Designing an antibody against a helix-turn-helix protein

The target, a DNA-binding helix-turn-helix protein from the Terrabacteria group: MNKYEVNIYDQIARNIKKYRHEAGITQAVLAERVGVSHEFIRRIESKKGAKTFSVDTIWKISLALNIEVGKLFEIDIDEVVNS

The starting antibody Fv: VH: QVQLVQSGAEVKKPGSSVKVSCKASGGSIEFAGLSWVRQAPGQGLEWMGWISPLYDRDNYAQKFQGRVIITADESSNTAYMELNSLKSEDTAVYYCAKEKPRPARSKSKTSTRALAIWGQGTMVTVSS VL: DIVLTQTPLSLPVSLGDQASISCRSSQSLLHSNGNTYLHWYLQKPGQSPKLLIYKVSNRDSGVPDRFSGSGSGTDFTLKISRVEAEDLGVYFCSQALRPGRYTFGAGTKLELK

Computed backbone of the complex, before any changes:
């Protein structure tokens, strides 16, 4: 898979789950802080199904997790791309 | 903080299969790579393969390709290594070893990839 | 595959000696991201391996400062300034240049004369 075929929404969602675990908070607590439903966070963090969400939502999640928004875009490209 | 506890010793006949488990506590197996490494009696360390649940990737040493399957069950926080078509040369201690995930405060774009946390080892003996 | 060659394979010492262990790689371990993915592990008798030094020169938590790592590219060295009894065992270098494509050196046994 070349780097331009990476699904960025899947990668952002994986980072959301990772940093939520690091913060030690539940999906429900994250949803409350962001102002979205618990189901919305659950769906984002699920490995199944197509997902998209707004830049505004990504920003609010970064605030709720107390991290710089760029952390949600982090990717180890070597690990993701077959090479 | 993170601990890896492996399943108990096994005695197997040639041609059979073995599946060793590696349960994590104090942290999730989901966010960093996990390797299986074996050591035959009196010998060095031999890397067998690796799984990255975060990116849904795996890779195996060429020597084991087609014989080893490494999996992770995130709900039980447990990794598994299955080695098929066992031979007497597969008699060894089998270790799981985990990398640490990169924390939010890190300035590095990648993990160290060092195997920072090791299980206690599982002896697998293959004899007729 | 990247081959790591350790020398010596056996290193007899007296307590208090300085010890030096070499690891040579068949390929450069310097990644384009600026990191050099060479790690050192110690396996004491009857124990699992433990991480000692990561990325050439960084000591893992709790590792005494008498351990130091150095090197670049293909040539790496682990030094122990004053060997203590707890340092005896087998030292392995390992490379992690690419995720999930790791290898180990054959090991160096640090043992008393």
């Amino acid at each position: 898979m070349n780097k331009y075929e990476v699904n960025i929404y899947d990668q952002i969602a994986r980072n959301i789950k990772k940093y939520r675990h690091e913060a030690g908070i539940t999906q429900a607590v994250l949803a409350e802080r962001v102002g979205v439903s618990h189901e919305f966070i659950r769906r984002i963090e699920s490995k199944k199904g197509a997902k998209t969400f707004s830049v505004d939502t990504i920003w609010k999640i970064s605030l709720a997790l107390n991290i710089e928004v760029g952390k949600l875009f982090e990717i180890d490209i070597d690990e993701v791309v077959n090479s | 903080q993170v601990q890896l506890v492996q399943s108990g010793a096994e005695v197997k006949k040639p041609g059979s299969s073995v599946k060793v488990s590696c349960k994590a506590s104090g942290g999730s197996i989901e966010f960093a790579g996990l390797s299986w490494v074996r050591q035959a009696p009196g010998q060095g360390l031999e890397w067998m393969g690796w799984i990255s649940p975060l990116y849904d990737r795996d890779n195996y040493a060429q020597k084991f390709q087609g014989r080893v399957i490494i999996t992770a069950d995130e709900s039980s926080n447990t990794a598994y290594m299955e080695l098929n078509s066992l031979k007497s040369e597969d008699t060894a201690v089998y270790y799981c070893a985990k990398e640490k995930p990169r924390p939010a405060r890190s300035k590095s774009k990648t993990s160290t990839r060092a195997l920072a946390i090791w299980g206690q080892g599982t002896m697998v003996t293959v004899s007729s | 595959d990247i081959v790591l060659t350790q020398t010596p394979l056996s290193l007899p010492v007296s307590l208090g000696d300085q010890a030096s262990i070499s690891c040579r790689s068949s390929q450069s371990l310097l990644h384009s991201n600026g990191n050099t993915y060479l790690h050192w592990y110690l396996q004491k008798p009857g124990q699992s391996p433990k991480l000692l030094i990561y990325k050439v020169s960084n000591r893992d938590s709790g590792v005494p400062d008498r351990f130091s790592g150095s090197g670049s590219g293909t040539d790496f060295t682990l030094k122990i300034s004053r060997v203590e009894a707890e340092d005896l065992g087998v030292y392995f270098c390992s490379q992690a240049l690419r995720p999930g494509r790791y290898t180990f050196g054959a090991g160096t046994k640090l043992e008393l004369k």

The site spans the target's helical stretch from R14 to E22, the loop residue K47, and an acidic stretch from E74 to E79. Antibody residues carry H: or L: for heavy or light chain and are numbered sequentially along each chain; unprefixed residues are the target's. All structures and binding outcomes here are computed, and none has been measured. Each step is compared with the baseline, the best design so far.

1. Would F to L at position H:31, where the CDR-H1 ring lies against K17, K18 and H21, tighten or loosen the predicted grip? Loosen it. Leucine keeps K18 and H21 but loses K17, probably because it covers less surface than the ring. The baseline stays.

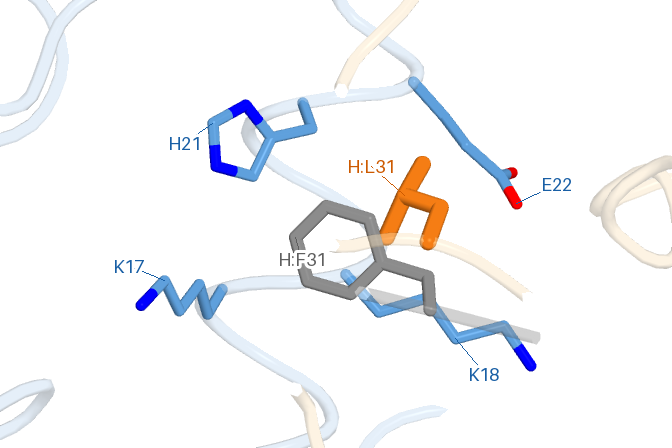
F to L at H:31 near K17, K18 and H21, with the old side chain gray, the new one orange and target residues blue. The close-ups each come from a single predicted structure, whose polar contacts are dashed; the text follows the consensus of the predictions, so the two can differ.

2. With Y to I at position H:55, a CDR-H2 residue resting on E79 and V80, is the antibody predicted to become less sticky? Yes, far less. No reliable bound arrangement emerges, and the change is dropped. Isoleucine may lack the reach and polar tip needed here.

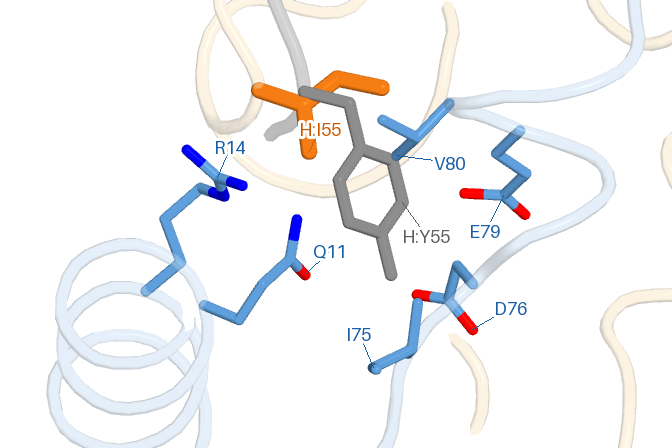
Y to I at H:55, with Q11, R14, D76, E79 and V80.

3. Is combining F to W at position H:31, S to M at H:52, Y to F at H:55 and R to T at H:102 predicted to be harmful or helpful? The rings make the contacts described above, H:S52 hydrogen-bonds to E79, and H:R102 pairs with E74 while lying near the like-charged K18. Very harmful. The complex has no convincing geometry, so blame cannot be assigned. The baseline stands.

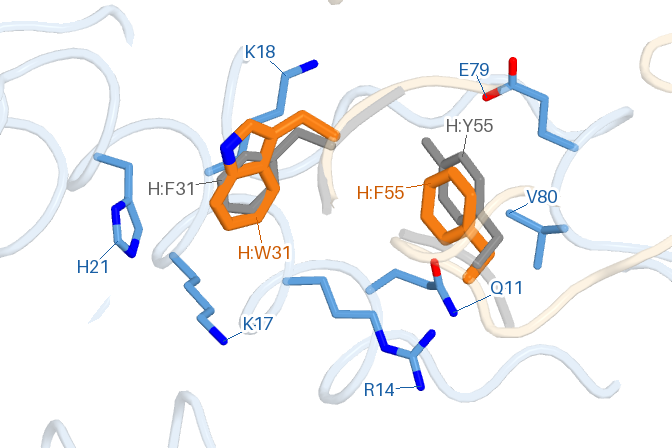
Y to F at H:55 and F to W at H:31, with R14, K17, K18, H21 and E79.

4. For predicted binding, are F to S at position H:31, Y to E at H:55, R to E at H:102 and R to L at L:98 an upgrade or a downgrade? Three of these contacts were just described; L:R98 only grazes S83. A large downgrade, and discarded. No dependable placement is found. Stripping two rings and adding acids near an acidic stretch could both contribute.

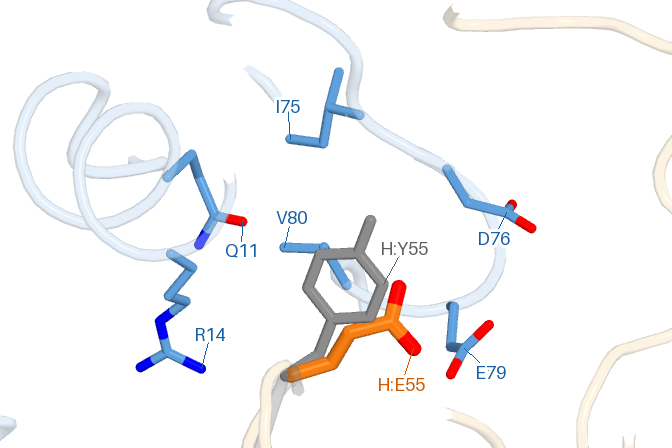
Y to E at H:55, laid onto the baseline's pose near R14, D76, E79 and V80.

5. Would P to S at position H:103, where CDR-H3 brushes Y19 and E22, tighten or loosen the modelled grip? Tighten it. Serine hydrogen-bonds to E22, and neighboring H:A104 gains contact with I67. Unlike proline, serine can donate a hydrogen bond to the carboxylate, which likely explains the gain. This becomes the baseline.

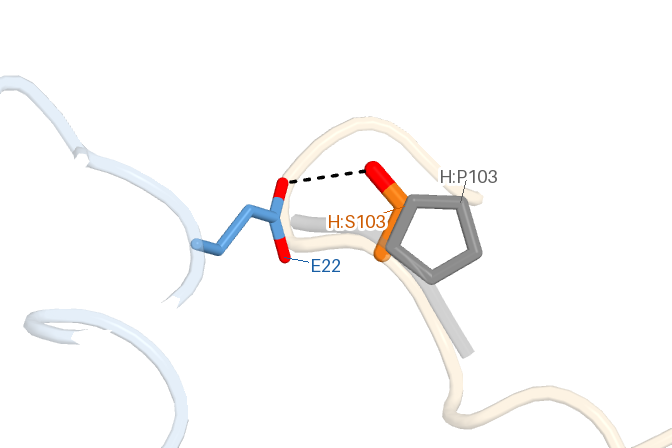
P to S at H:103, beside E22.

6. With R to D at position L:98, a CDR-L3 residue now lacking any stable contact, is the antibody expected to become less sticky? Yes, less sticky. Aspartate makes no lasting contact either, and bonds rearrange around CDR-H2. The contacts offer no clear explanation, though extra negative charge may suit the acidic stretch poorly. Arginine stays.

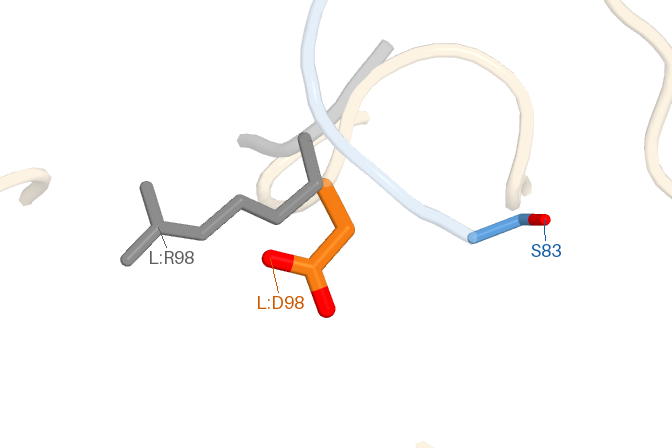
R to D at L:98, shown with S83.

7. Are F to L at position H:31, S to A at H:52, R to A at H:113 and R to K at L:98 together harmful or helpful in the model? H:F31 covers K17, K18 and H21, H:S52 bonds to E79, H:R113 forms salt bridges with D76 and D78, and L:R98 is free. Very harmful. The antibody shifts, leucine misses K17, and neither alanine nor the lysine holds the target. Losing polar partners for the acids probably contributes. Nothing is kept.

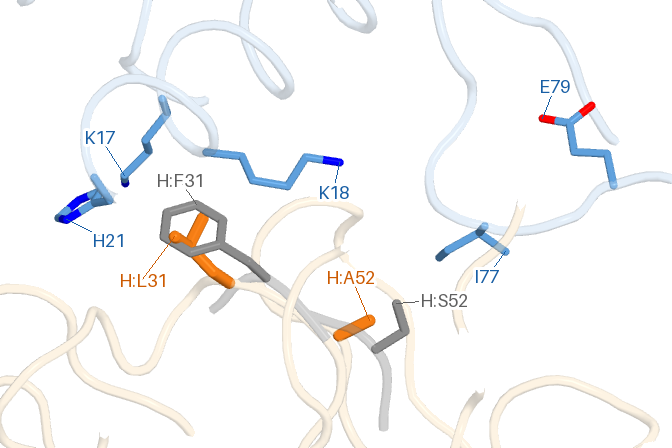
F to L at H:31 and S to A at H:52, with K17, K18, H21 and E79.

8. Is A to I at position H:104, which nestles against Y19 and I67 and bonds to E22 through its backbone, a predicted upgrade or downgrade? A downgrade. Isoleucine adds contacts with E22 and K71, but H:W50 loses E79 and H:Y55 loses Q11 and the D76 backbone. The extra bulk may nudge the rest of the interface aside. Alanine remains.

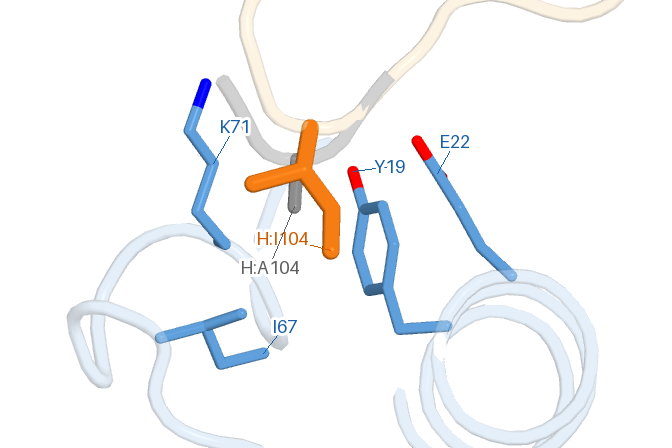
A to I at H:104, among Y19, E22, I67 and K71.

9. Would F to T at position H:31, L to W at H:54, R to W at H:57 and P to S at L:99 tighten or loosen the computed grip? H:F31 has its usual partners, H:L54 holds R14, H:R57 bonds to the backbone from E79 to V81, and L:P99 touches D78 and E79. Loosen it greatly. The antibody shifts: threonine misses H21, H:W54 reaches A13 and K47, H:W57 trades hydrogen bonds for packing, and serine bonds to D78. Bulky rings may fit this polar surface badly, but none is tested alone. The baseline holds.

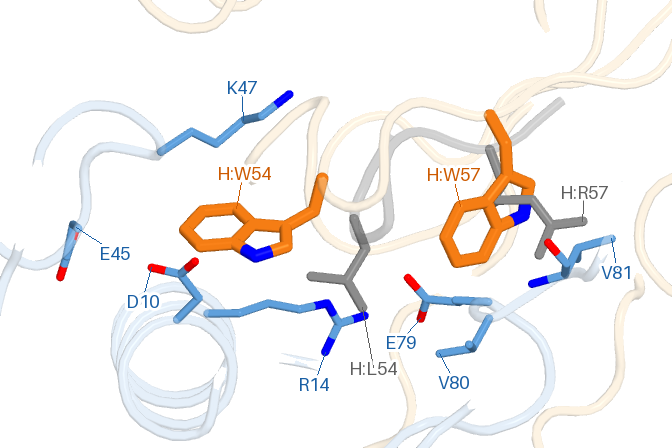
R to W at H:57 and L to W at H:54, with R14, K47, E79, V80 and V81.

10. With A to G at position H:32 and E to R at H:99, neither of which has a steady contact, is the antibody predicted to become less sticky? No, stickier. Arginine bonds to the D78 backbone, glycine just reaches E79, and H:Y55 gains hydrogen bonds to Q11 and D76. Reversing the charge near the acids and making room both seem plausible causes. The pair enters the baseline.

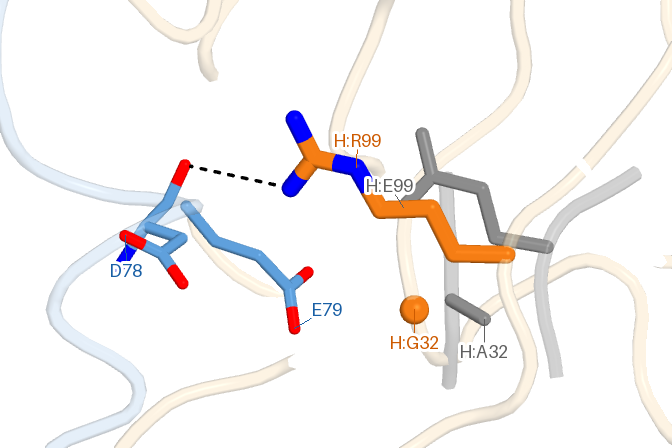
E to R at H:99 and A to G at H:32, near D78 and E79.

11. Is Y to V at position H:55 plus S to R at H:111 expected to be harmful or helpful? The tyrosine now bonds to Q11 and D76 and lies against R14, E79 and V80; the serine bonds to D78. Very harmful, with no credible complex. Valine cannot reproduce the tyrosine's network, though arginine may also interfere. Both are dropped.

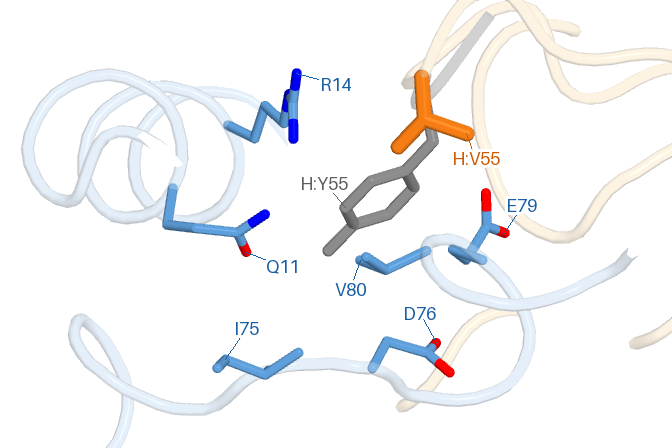
Y to V at H:55, with Q11, R14, D76, E79 and V80.

12. Are P to Y at position H:53, L to S at H:54, T to N at H:112 and A to P at H:116 a modelled upgrade or downgrade? The first two make backbone bonds to K47 and R14 respectively, with leucine also touching R14; the others lack steady contacts. An upgrade. Both bonds survive, tyrosine packs against K47, and serine adds a hydrogen bond to E79, while H:N112 and H:P116 stay clear. The added contacts may explain it, but credit belongs to the group, which joins the baseline.

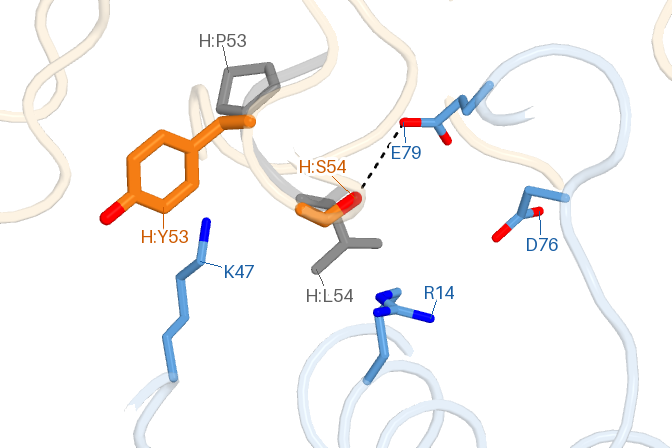
L to S at H:54 and P to Y at H:53, with R14, K47 and E79.

13. Would Y to P at position H:55, R to S at H:99, K to F at H:109 and R to P at H:113 tighten or loosen the predicted grip? Besides the tyrosine's network, H:R99 skims D78 and E79, H:K109 skims E74, and H:R113 pairs with D78. Loosen it sharply. No trustworthy arrangement results, plausibly because the ring and three positive charges facing acids vanish together. The baseline is unchanged.

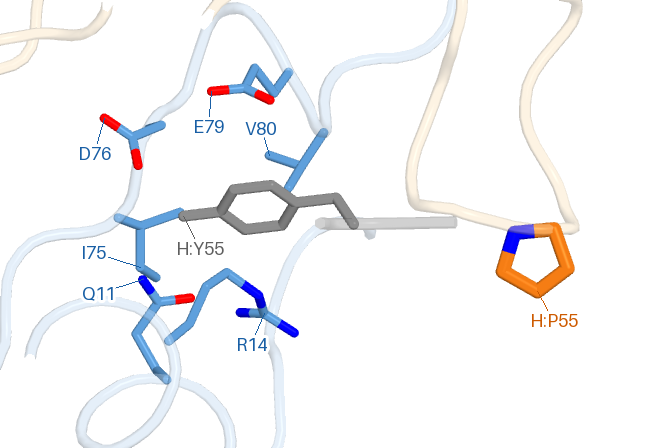
Y to P at H:55, laid onto the baseline's pose near Q11, R14, D76 and E79.

14. With G to A at position H:32, Y to P at H:53, S to L at H:54 and S to P at H:103, is the antibody computed to become less sticky? Currently H:Y53 holds K47, H:G32 and H:S54 bond to E79, and H:S103 bonds to E22. Yes, far less. These reversions shift the antibody and remove those three hydrogen bonds and the K47 packing, which likely matter collectively. None is adopted.

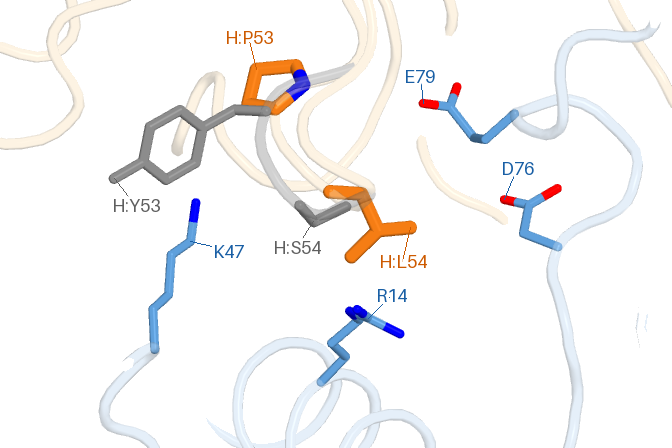
S to L at H:54 and Y to P at H:53, with R14, K47 and E79.

15. Are E to I at position H:30, Y to P at H:53, R to G at H:105 and P to A at H:116 predicted to be harmful or helpful? H:E30 forms a salt bridge with K17, H:Y53 holds K47, H:R105 bonds to the N66 backbone, and H:P116 is free. Harmful. Isoleucine touches K17 without pairing charges, proline keeps only the backbone bond, glycine and alanine make no stable contact, and H:S103 loses E22. These losses probably add up, and the baseline stays.

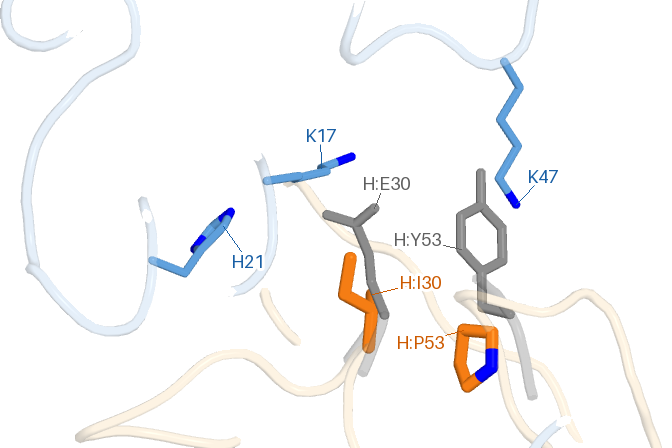
E to I at H:30 and Y to P at H:53, with K17, H21 and K47.

The best design, from step 12, carries the changes of steps 5, 10 and 12 and is predicted to bind far better than the start: VH: QVQLVQSGAEVKKPGSSVKVSCKASGGSIEFGGLSWVRQAPGQGLEWMGWISYSYDRDNYAQKFQGRVIITADESSNTAYMELNSLKSEDTAVYYCAKRKPRSARSKSKTSNRALPIWGQGTMVTVSS VL: DIVLTQTPLSLPVSLGDQASISCRSSQSLLHSNGNTYLHWYLQKPGQSPKLLIYKVSNRDSGVPDRFSGSGSGTDFTLKISRVEAEDLGVYFCSQALRPGRYTFGAGTKLELK

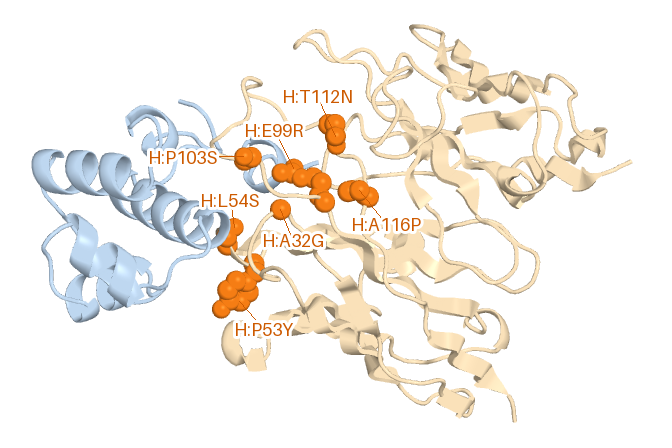
The final complex, with the target pale blue, the antibody pale orange and side chains that differ from the start as orange spheres.

What does this target want from a binder? The predictions favor tyrosine at H:55, spanning Q11, R14 and D76 to V80; every variant replacing it lost a reliable pose, though only isoleucine was tried alone. They also favor phenylalanine at H:31 over K17, K18 and H21, serine at H:103 for E22, and a small alanine at H:104 against Y19 and I67.

On evidence from grouped changes, the acids around D78 and E79 suit serines at H:52, H:54 and H:111, arginines at H:99 and H:113, and glycine at H:32. K47 suits tyrosine at H:53, and K17 glutamate at H:30. The models discourage aspartate at L:98, extra bulk at H:104, and giving up hydrogen bonds or salt bridges for packing alone.